# A nanobody against a Photobacterium EF-hand protein

An aspartate on a loop of the target, an EF-hand domain-containing protein from Photobacterium, meets both an arginine and an asparagine of the starting nanobody. All structures and binding effects here are computational predictions and may be mistaken.

Target sequence: MAIYHDKFIEAKVVQQGKVSSGDIMGAFPLDLKRANEILKFYSVKNTGSIEYSDIEHLYKQTDSFRPLYHNCDPDEVIKAIGLLFK

Starting nanobody: QVQLQESGGGLVQAGDSLRLSCTTSGSGLYNYAIGWFRQAPGEEREFGASISYGGRTNYADSVKGRFTISRDNAKNTVYLQMNSLKAEDTAVYYCAAREYGRTNRPEDYEYWGQGTQVTVSS

The predicted pose of the binder on its target:
Amino acid sequence: MAIYHDKFIEAKVVQQGKVSSGDIMGAFPLDLKRANEILKFYSVKNTGSIEYSDIEHLYKQTDSFRPLYHNCDPDEVIKAIGLLFK
Amino acid sequence: QVQLQESGGGLVQAGDSLRLSCTTSGSGLYNYAIGWFRQAPGEEREFGASISYGGRTNYADSVKGRFTISRDNAKNTVYLQMNSLKAEDTAVYYCAAREYGRTNRPEDYEYWGQGTQVTVSS
């Protein structure tokens, strides 16, 4: 489960430079509290790669961003998650 | 496995604007940030600006506020809009690609274009 969450987070960050709890809730059948925990866990696990924006209320890619899962095509990741968790 | 080609250079007057293009091709473009560097005669390559695949930008202090980097992923093209050009902006401009987690130093960029000359007359 955590690997799908982490891959999704990275796909959104690579594709659009940011990721929100709304993105998580749109992709997975979970509530806001769990979505926030997932984002926080990723941010700690991959320290410095994303940071929370109090202005935009979401996580943004940093200059230090380094994905945990290299060579993952973001479109293919999002598509696969959509099929698994419709 | 990334190829880059710059275009749009030329001779302009101080105060003018110029837009450079960097057309990218190859596999795994989503793995790379694209940077613009410049090199004046007798000097080392100097970082100007970079943009991640998702649009995160970074600018050198010398160009901040005058240059804007942008990209169109549908066209695999990165742009450098240069406004309020000065004689000291005269250089060969290069686009280059680096993997994430690397710095904006030239040695961290793996793939390079051939360069395009920008000359700003006073």

Numbering runs sequentially along each chain, not by an antibody scheme. The aspartate is the target's Asp63, and the binder approaches it with CDR2, which also reaches the target's Val14 and Gln61. CDR1 lies along target residues 70 to 74, and CDR3 rests on the target's Phe65. Each trial makes one mutation in the binder and compares it with the incumbent, the best design so far.

## The CDR1 and CDR2 contacts

What does Y53K do to a CDR2 tyrosine that lies against the target's Val14 and Gln15? It is predicted to bind worse. The model cannot place this variant reliably, though a charged side chain may be unwelcome beside the nonpolar valine.

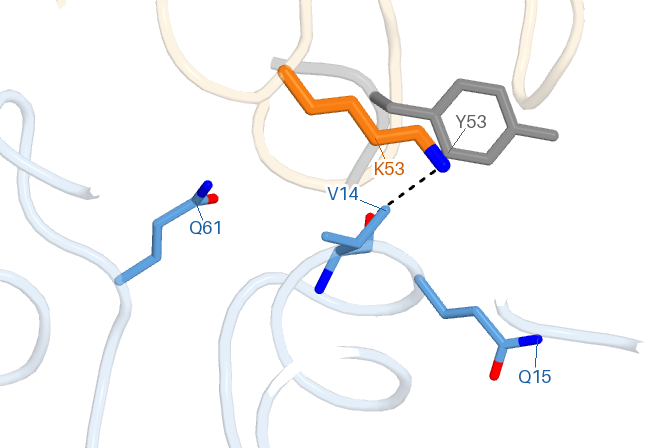
Y53K near the target's Val14, Gln15 and Gln61, with the old side chain gray, the new one orange and target residues blue. In every panel, a dashed line is a polar contact in that particular model; some don't hold up in repeat predictions, and the text doesn't count them.

How does N31S fare in CDR1, where Asn31 leans on the target's His70 and hydrogen-bonds to its Asn71? The mutation is expected to hurt. No dependable pose emerges, but serine may be too short to make the same bond.

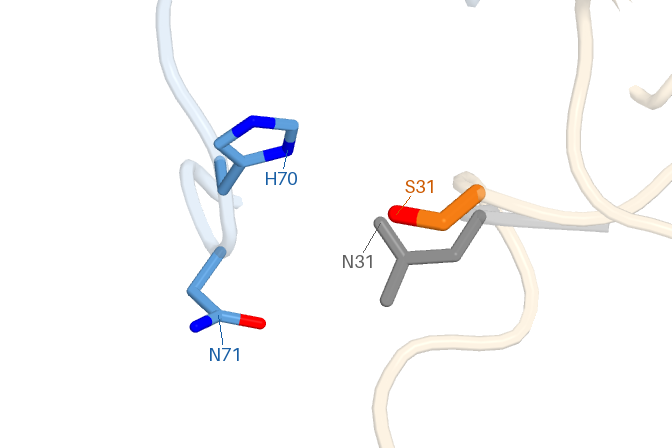
N31S beside the target's His70 and Asn71.

What if N31Y puts a ring in place of that asparagine, facing the same two target residues? This also underperforms in silico, and its placement is uncertain. With a smaller and a larger residue both losing, the size and bonding pattern of the amide seem to suit this spot.

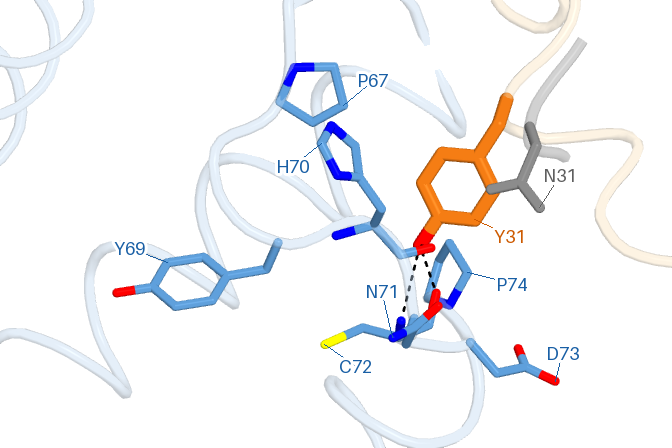
N31Y with the target's Pro67 and Tyr69 through Pro74.

Next door, Tyr30 covers the target's Asn71, Cys72, Asp73 and Pro74, so what follows from Y30T? The variant is inferior by the score. Its contacts are unresolved, but threonine probably cannot cover as much loop as a broad ring does.

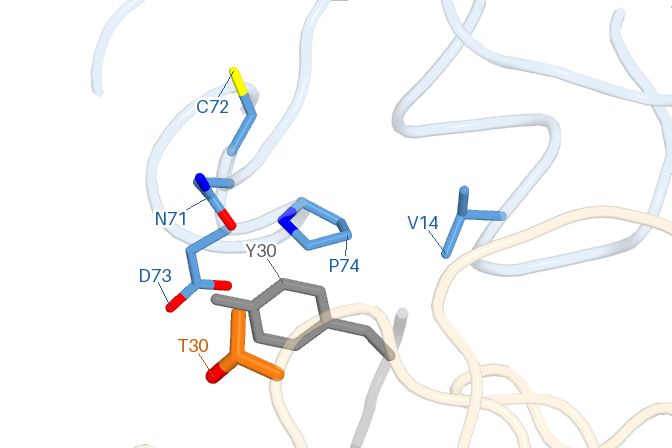
Y30T alongside the target's Asn71, Cys72, Asp73 and Pro74.

Back in CDR2, how does N58Y affect an asparagine that hydrogen-bonds to the target's Asp63? It is predicted to be deleterious, and no trustworthy complex results. Tyrosine can donate a hydrogen bond too, but its hydroxyl lies much farther out and may overshoot the carboxylate.

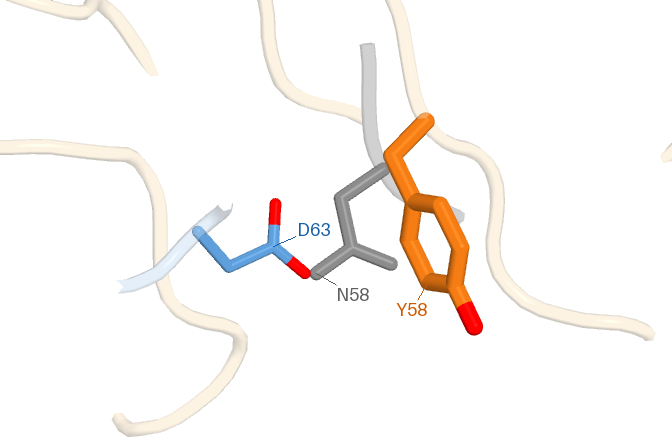
N58Y next to the target's Asp63.

## CDR3 and the neighboring loops

Glu99 of CDR3 only grazes the target's His70, so what comes of E99L? Binding is predicted to be worse. With so little contact beforehand and no settled pose afterward, the contacts do not explain why.

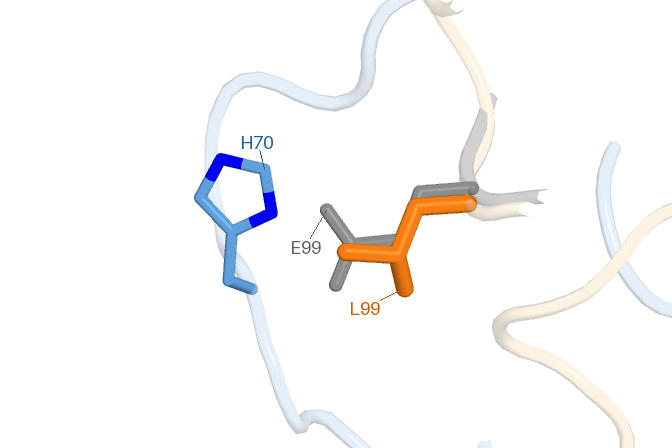
E99L near the target's His70.

What happens when G101N adds a side chain to Gly101, whose backbone hydrogen-bonds to that of the target's Phe65? The change is expected to hurt. The binding mode becomes unclear, perhaps because this turn of CDR3 needs glycine's compactness or its unusual backbone angles.

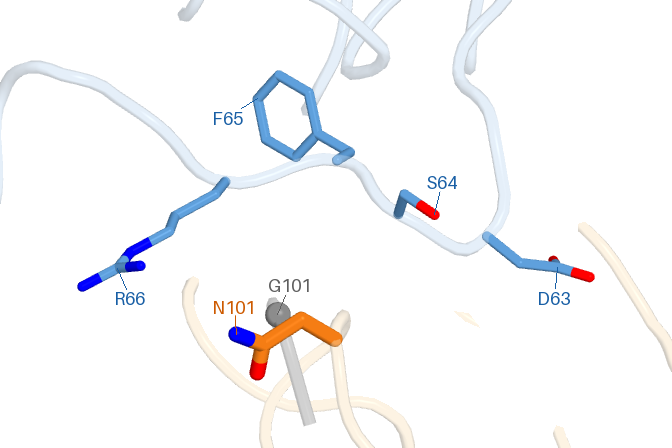
G101N with the target's Asp63, Ser64, Phe65 and Arg66.

How does Y30R compare with the tyrosine lying across target residues Asn71 to Pro74? It underperforms in silico, without a convincing pose. Arginine could in principle pair with the target's Asp73, but its flexible chain may be a poor substitute for a ring against proline.

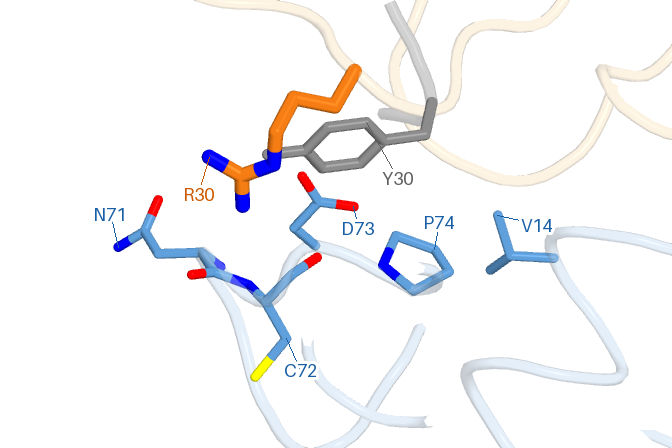
Y30R facing the target's Asn71, Cys72, Asp73 and Pro74.

What is the effect of S52M, which removes a CDR2 hydroxyl bonded to the target's Gln61? It is predicted to be beneficial, and the variant becomes the incumbent. Methionine rests against the target's Gln61 and Asp63. Elsewhere, the binder's Tyr100 gains contact with target Pro67, while the binder's Arg56 stops packing against Gln61. Filling this space is apparently worth more than the serine's hydrogen bond.

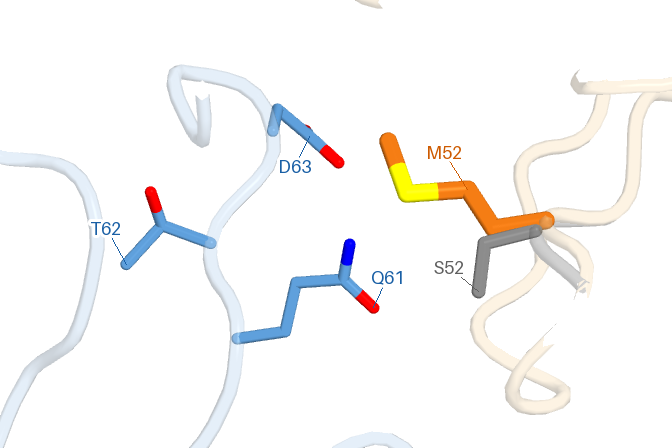
S52M beside the target's Gln61, Thr62 and Asp63.

With Met52 in place, Gly101 just brushes the target's Asp63, Phe65 and Arg66, so how does G101E do? It is inferior by the score, and the model finds no firm placement. As with asparagine, room or backbone shape may be the problem, and the acid could also repel Asp63.

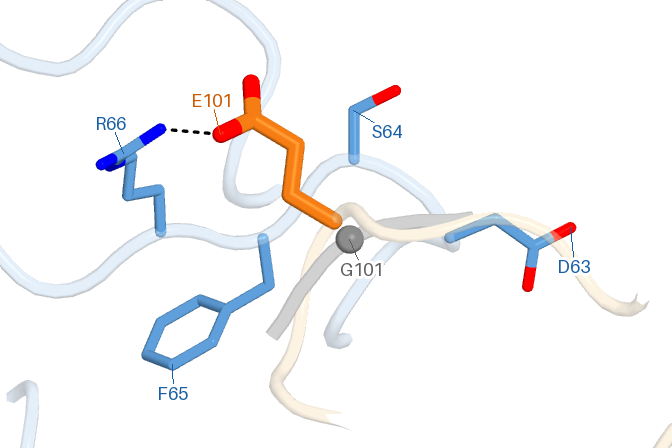
G101E among the target's Asp63, Ser64, Phe65 and Arg66.

And G54Q, at a CDR2 glycine that makes a backbone-to-backbone hydrogen bond with the target's Val14? This variant is predicted to bind far worse. No reliable pose is found, but the two main chains probably approach too closely to admit a glutamine.

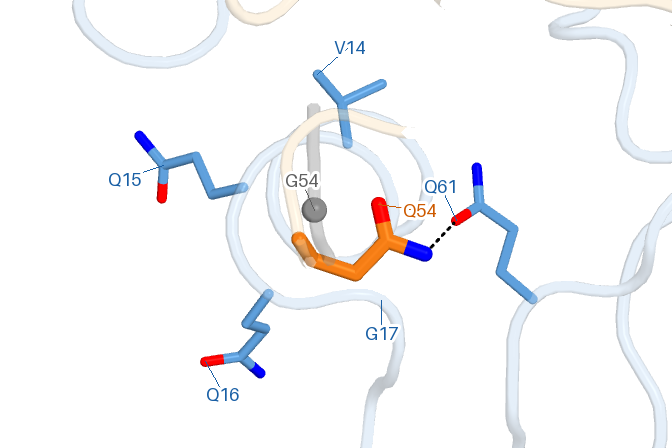
G54Q with the target's Val14, Gln15, Gln16, Gly17 and Gln61.

Where does Y100N lead, given that Tyr100 lies against the target's Phe65, Arg66 and Pro67 and has a backbone hydrogen bond with Arg66? It is expected to hurt badly. The complex is left poorly defined, plausibly because a small amide cannot replace the ring's broad packing surface.

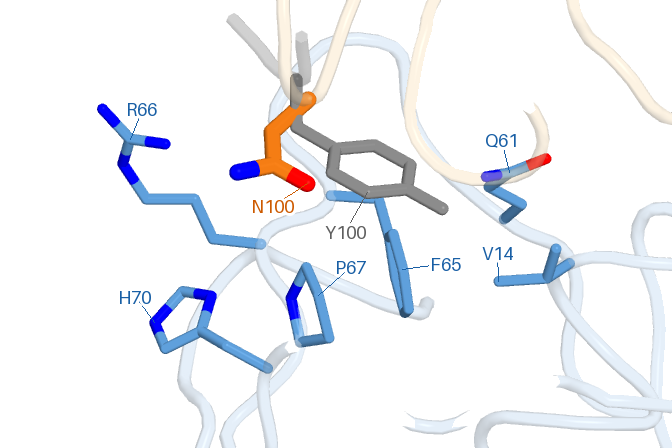
Y100N near the target's Phe65, Arg66, Pro67 and His70.

In the incumbent, Tyr30 rests on the target's Cys72, Asp73 and Pro74, so what does Y30K bring? It underperforms in silico. Lysine does form salt bridges with the target's Asp73 and Asp75, and it still touches Pro74. The binder's Asn31 also gains a bond to the target's Cys72 backbone, and the binder's Asn58 settles against target Asp63. Exposed charge pairs compete with water and seem not to repay the loss of the ring.

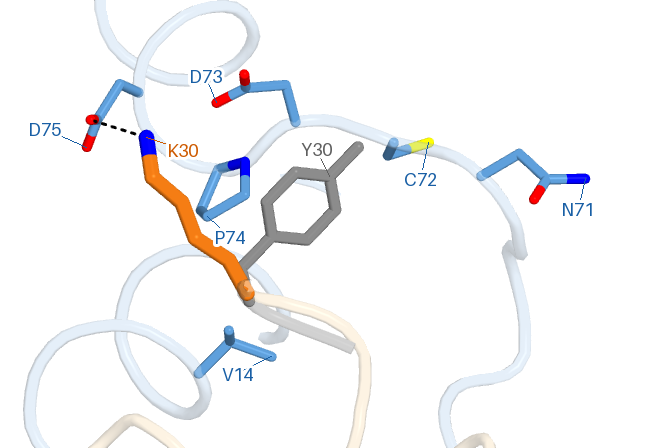
Y30K with the target's Cys72, Asp73, Pro74 and Asp75.

## Around the target's Asp63 and Arg66

What does R102Y change at a CDR3 arginine that has no lasting contact with the target? The variant is superior by the score and takes over as incumbent, retaining Met52. Tyr102 packs against the target's Asp63, and their backbones share a hydrogen bond. The binder's Arg56 now packs against Asp63 too, and its Glu99 forms a salt bridge with target Arg66. The ring probably helps seat CDR3 on this loop.

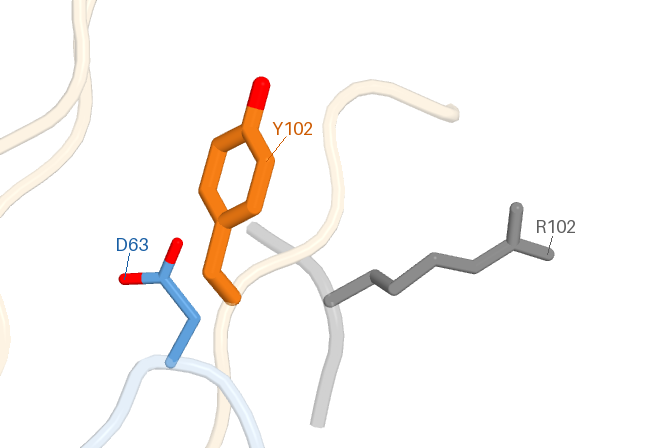
R102Y beside the target's Asp63.

Now that Glu99 pairs with the target's Arg66, how does E99Y turn out? It is predicted to be deleterious. Tyrosine trades the salt bridge for a hydrogen bond to the target's His70. The binder's Met52 gains contact with target Asp63, but its Gly101 loses the backbone bond to target Phe65. Since leucine also lost, an acid may suit this position, although that earlier loss came before the salt bridge appeared.

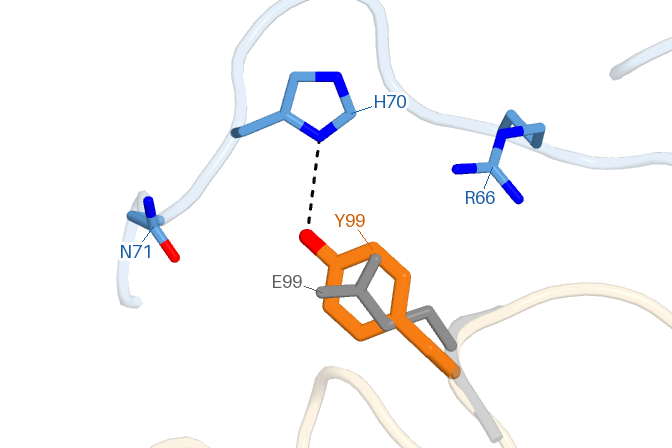
E99Y with the target's Arg66, His70 and Asn71.

What about R56K, at an arginine that bonds to the target's Gln61 backbone, packs against Thr62 and Asp63, and forms a salt bridge with Asp63? The swap is expected to hurt. Lysine keeps the salt bridge and the Thr62 contact but loses the rest, and the binder's Gly101 again lets go of target Phe65. Charge alone seems insufficient, as arginine's flat guanidinium can reach several partners at once.

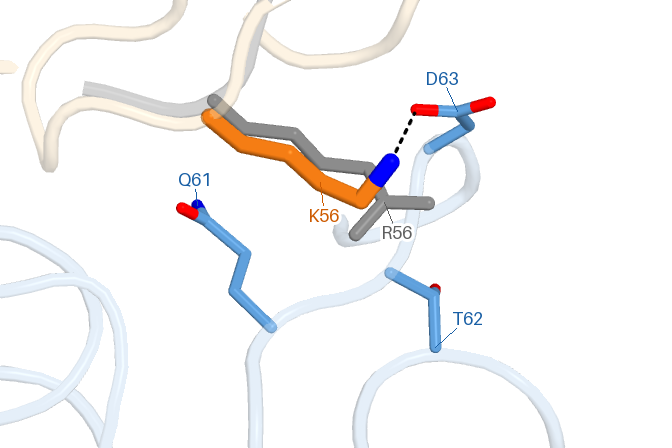
R56K next to the target's Gln61, Thr62 and Asp63.

How does Y102W alter matters where Tyr102 packs against the target's Asp63 and bonds to its backbone? It is predicted to bind much worse, with no credible pose. The larger indole may not fit where a single ring does.

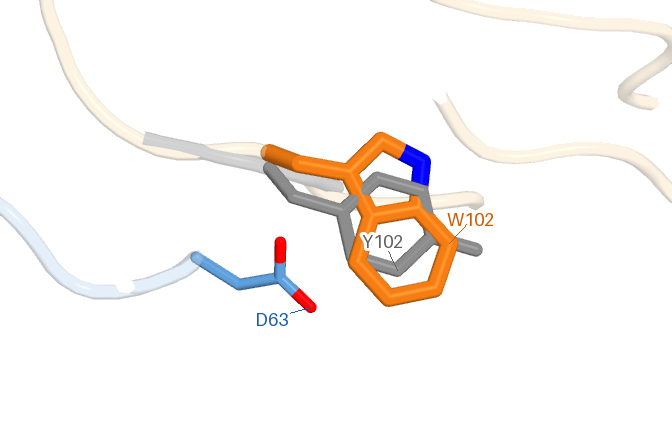
Y102W near the target's Asp63.

## The Val14 and His70 patches of the target

Tyr53 now lies against just the target's Val14, so what results from Y53S? It outperforms the incumbent in silico and replaces it. Serine makes only glancing contact with the target's Val14 and Gln61. However, the binder's Gly54 gains a backbone bond to target Gly17 and its Met52 packs against target Asp63, although its Gly101 loses the bond to Phe65. A small residue may let CDR2 settle closer, which would also fit the earlier loss with the long lysine.

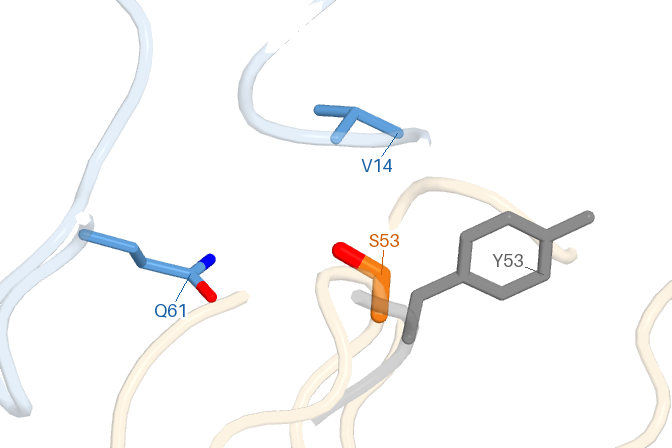
Y53S with the target's Val14 and Gln61.

What does Y100M do to a tyrosine that now packs against the target's Arg66, Pro67 and His70 and hydrogen-bonds to His70? It is far inferior by the score. Methionine merely skims the target's Phe65 and Arg66, and the binder's Tyr30 and Asn31 both lose their hold on target Asn71. Together with the asparagine result, this suggests that tyrosine's shape and hydroxyl matter here and may help position CDR1.

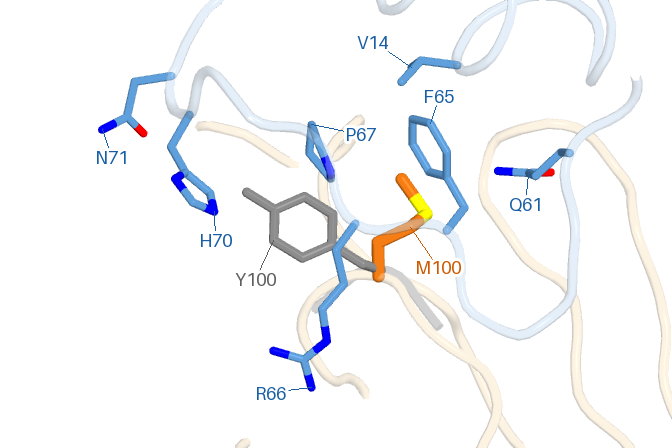
Y100M among the target's Phe65, Arg66, Pro67, His70 and Asn71.

## What this target asks of a binder

The best design carries S52M/Y53S/R102Y. It is predicted to bind far better than the starting nanobody, and its modelled interface is moderately confident.

Final sequence: QVQLQESGGGLVQAGDSLRLSCTTSGSGLYNYAIGWFRQAPGEEREFGASIMSGGRTNYADSVKGRFTISRDNAKNTVYLQMNSLKAEDTAVYYCAAREYGYTNRPEDYEYWGQGTQVTVSS

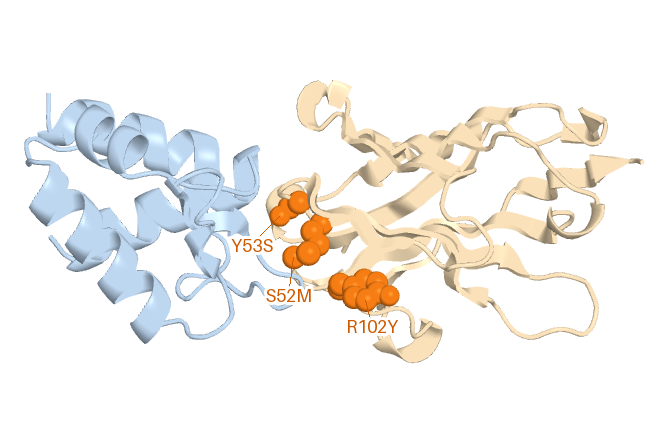
The whole final complex, with the target pale blue, the binder pale orange and the side chains changed by S52M/Y53S/R102Y as orange spheres.

The predictions favor surrounding the target's Gln61 to Asp63 with complementary binder side chains: methionine at 52 for packing, arginine at 56 for both a salt bridge and a backbone bond, asparagine at 58 as a short donor, and tyrosine at 102.

They also favor two more binder tyrosines, each lying against a target proline. Tyr100 covers Arg66, Pro67 and His70, while Tyr30 covers Asn71 to Pro74, with the binder's Asn31 bonding to Asn71. Near the target's Val14 and Gly17, a small serine at binder position 53 and glycine at 54 appear to let the backbones meet. Gly101 and Glu99 of the binder beat every replacement tried, though neither is among the main contacts of the final model.

The largest predicted penalties come from replacing the binder's Tyr100, adding a glutamine side chain at 54 and enlarging 102 to tryptophan. Lysine at 30, 53 or 56 is also best avoided, as even a modelled salt bridge does not appear to make up for a poorer fit.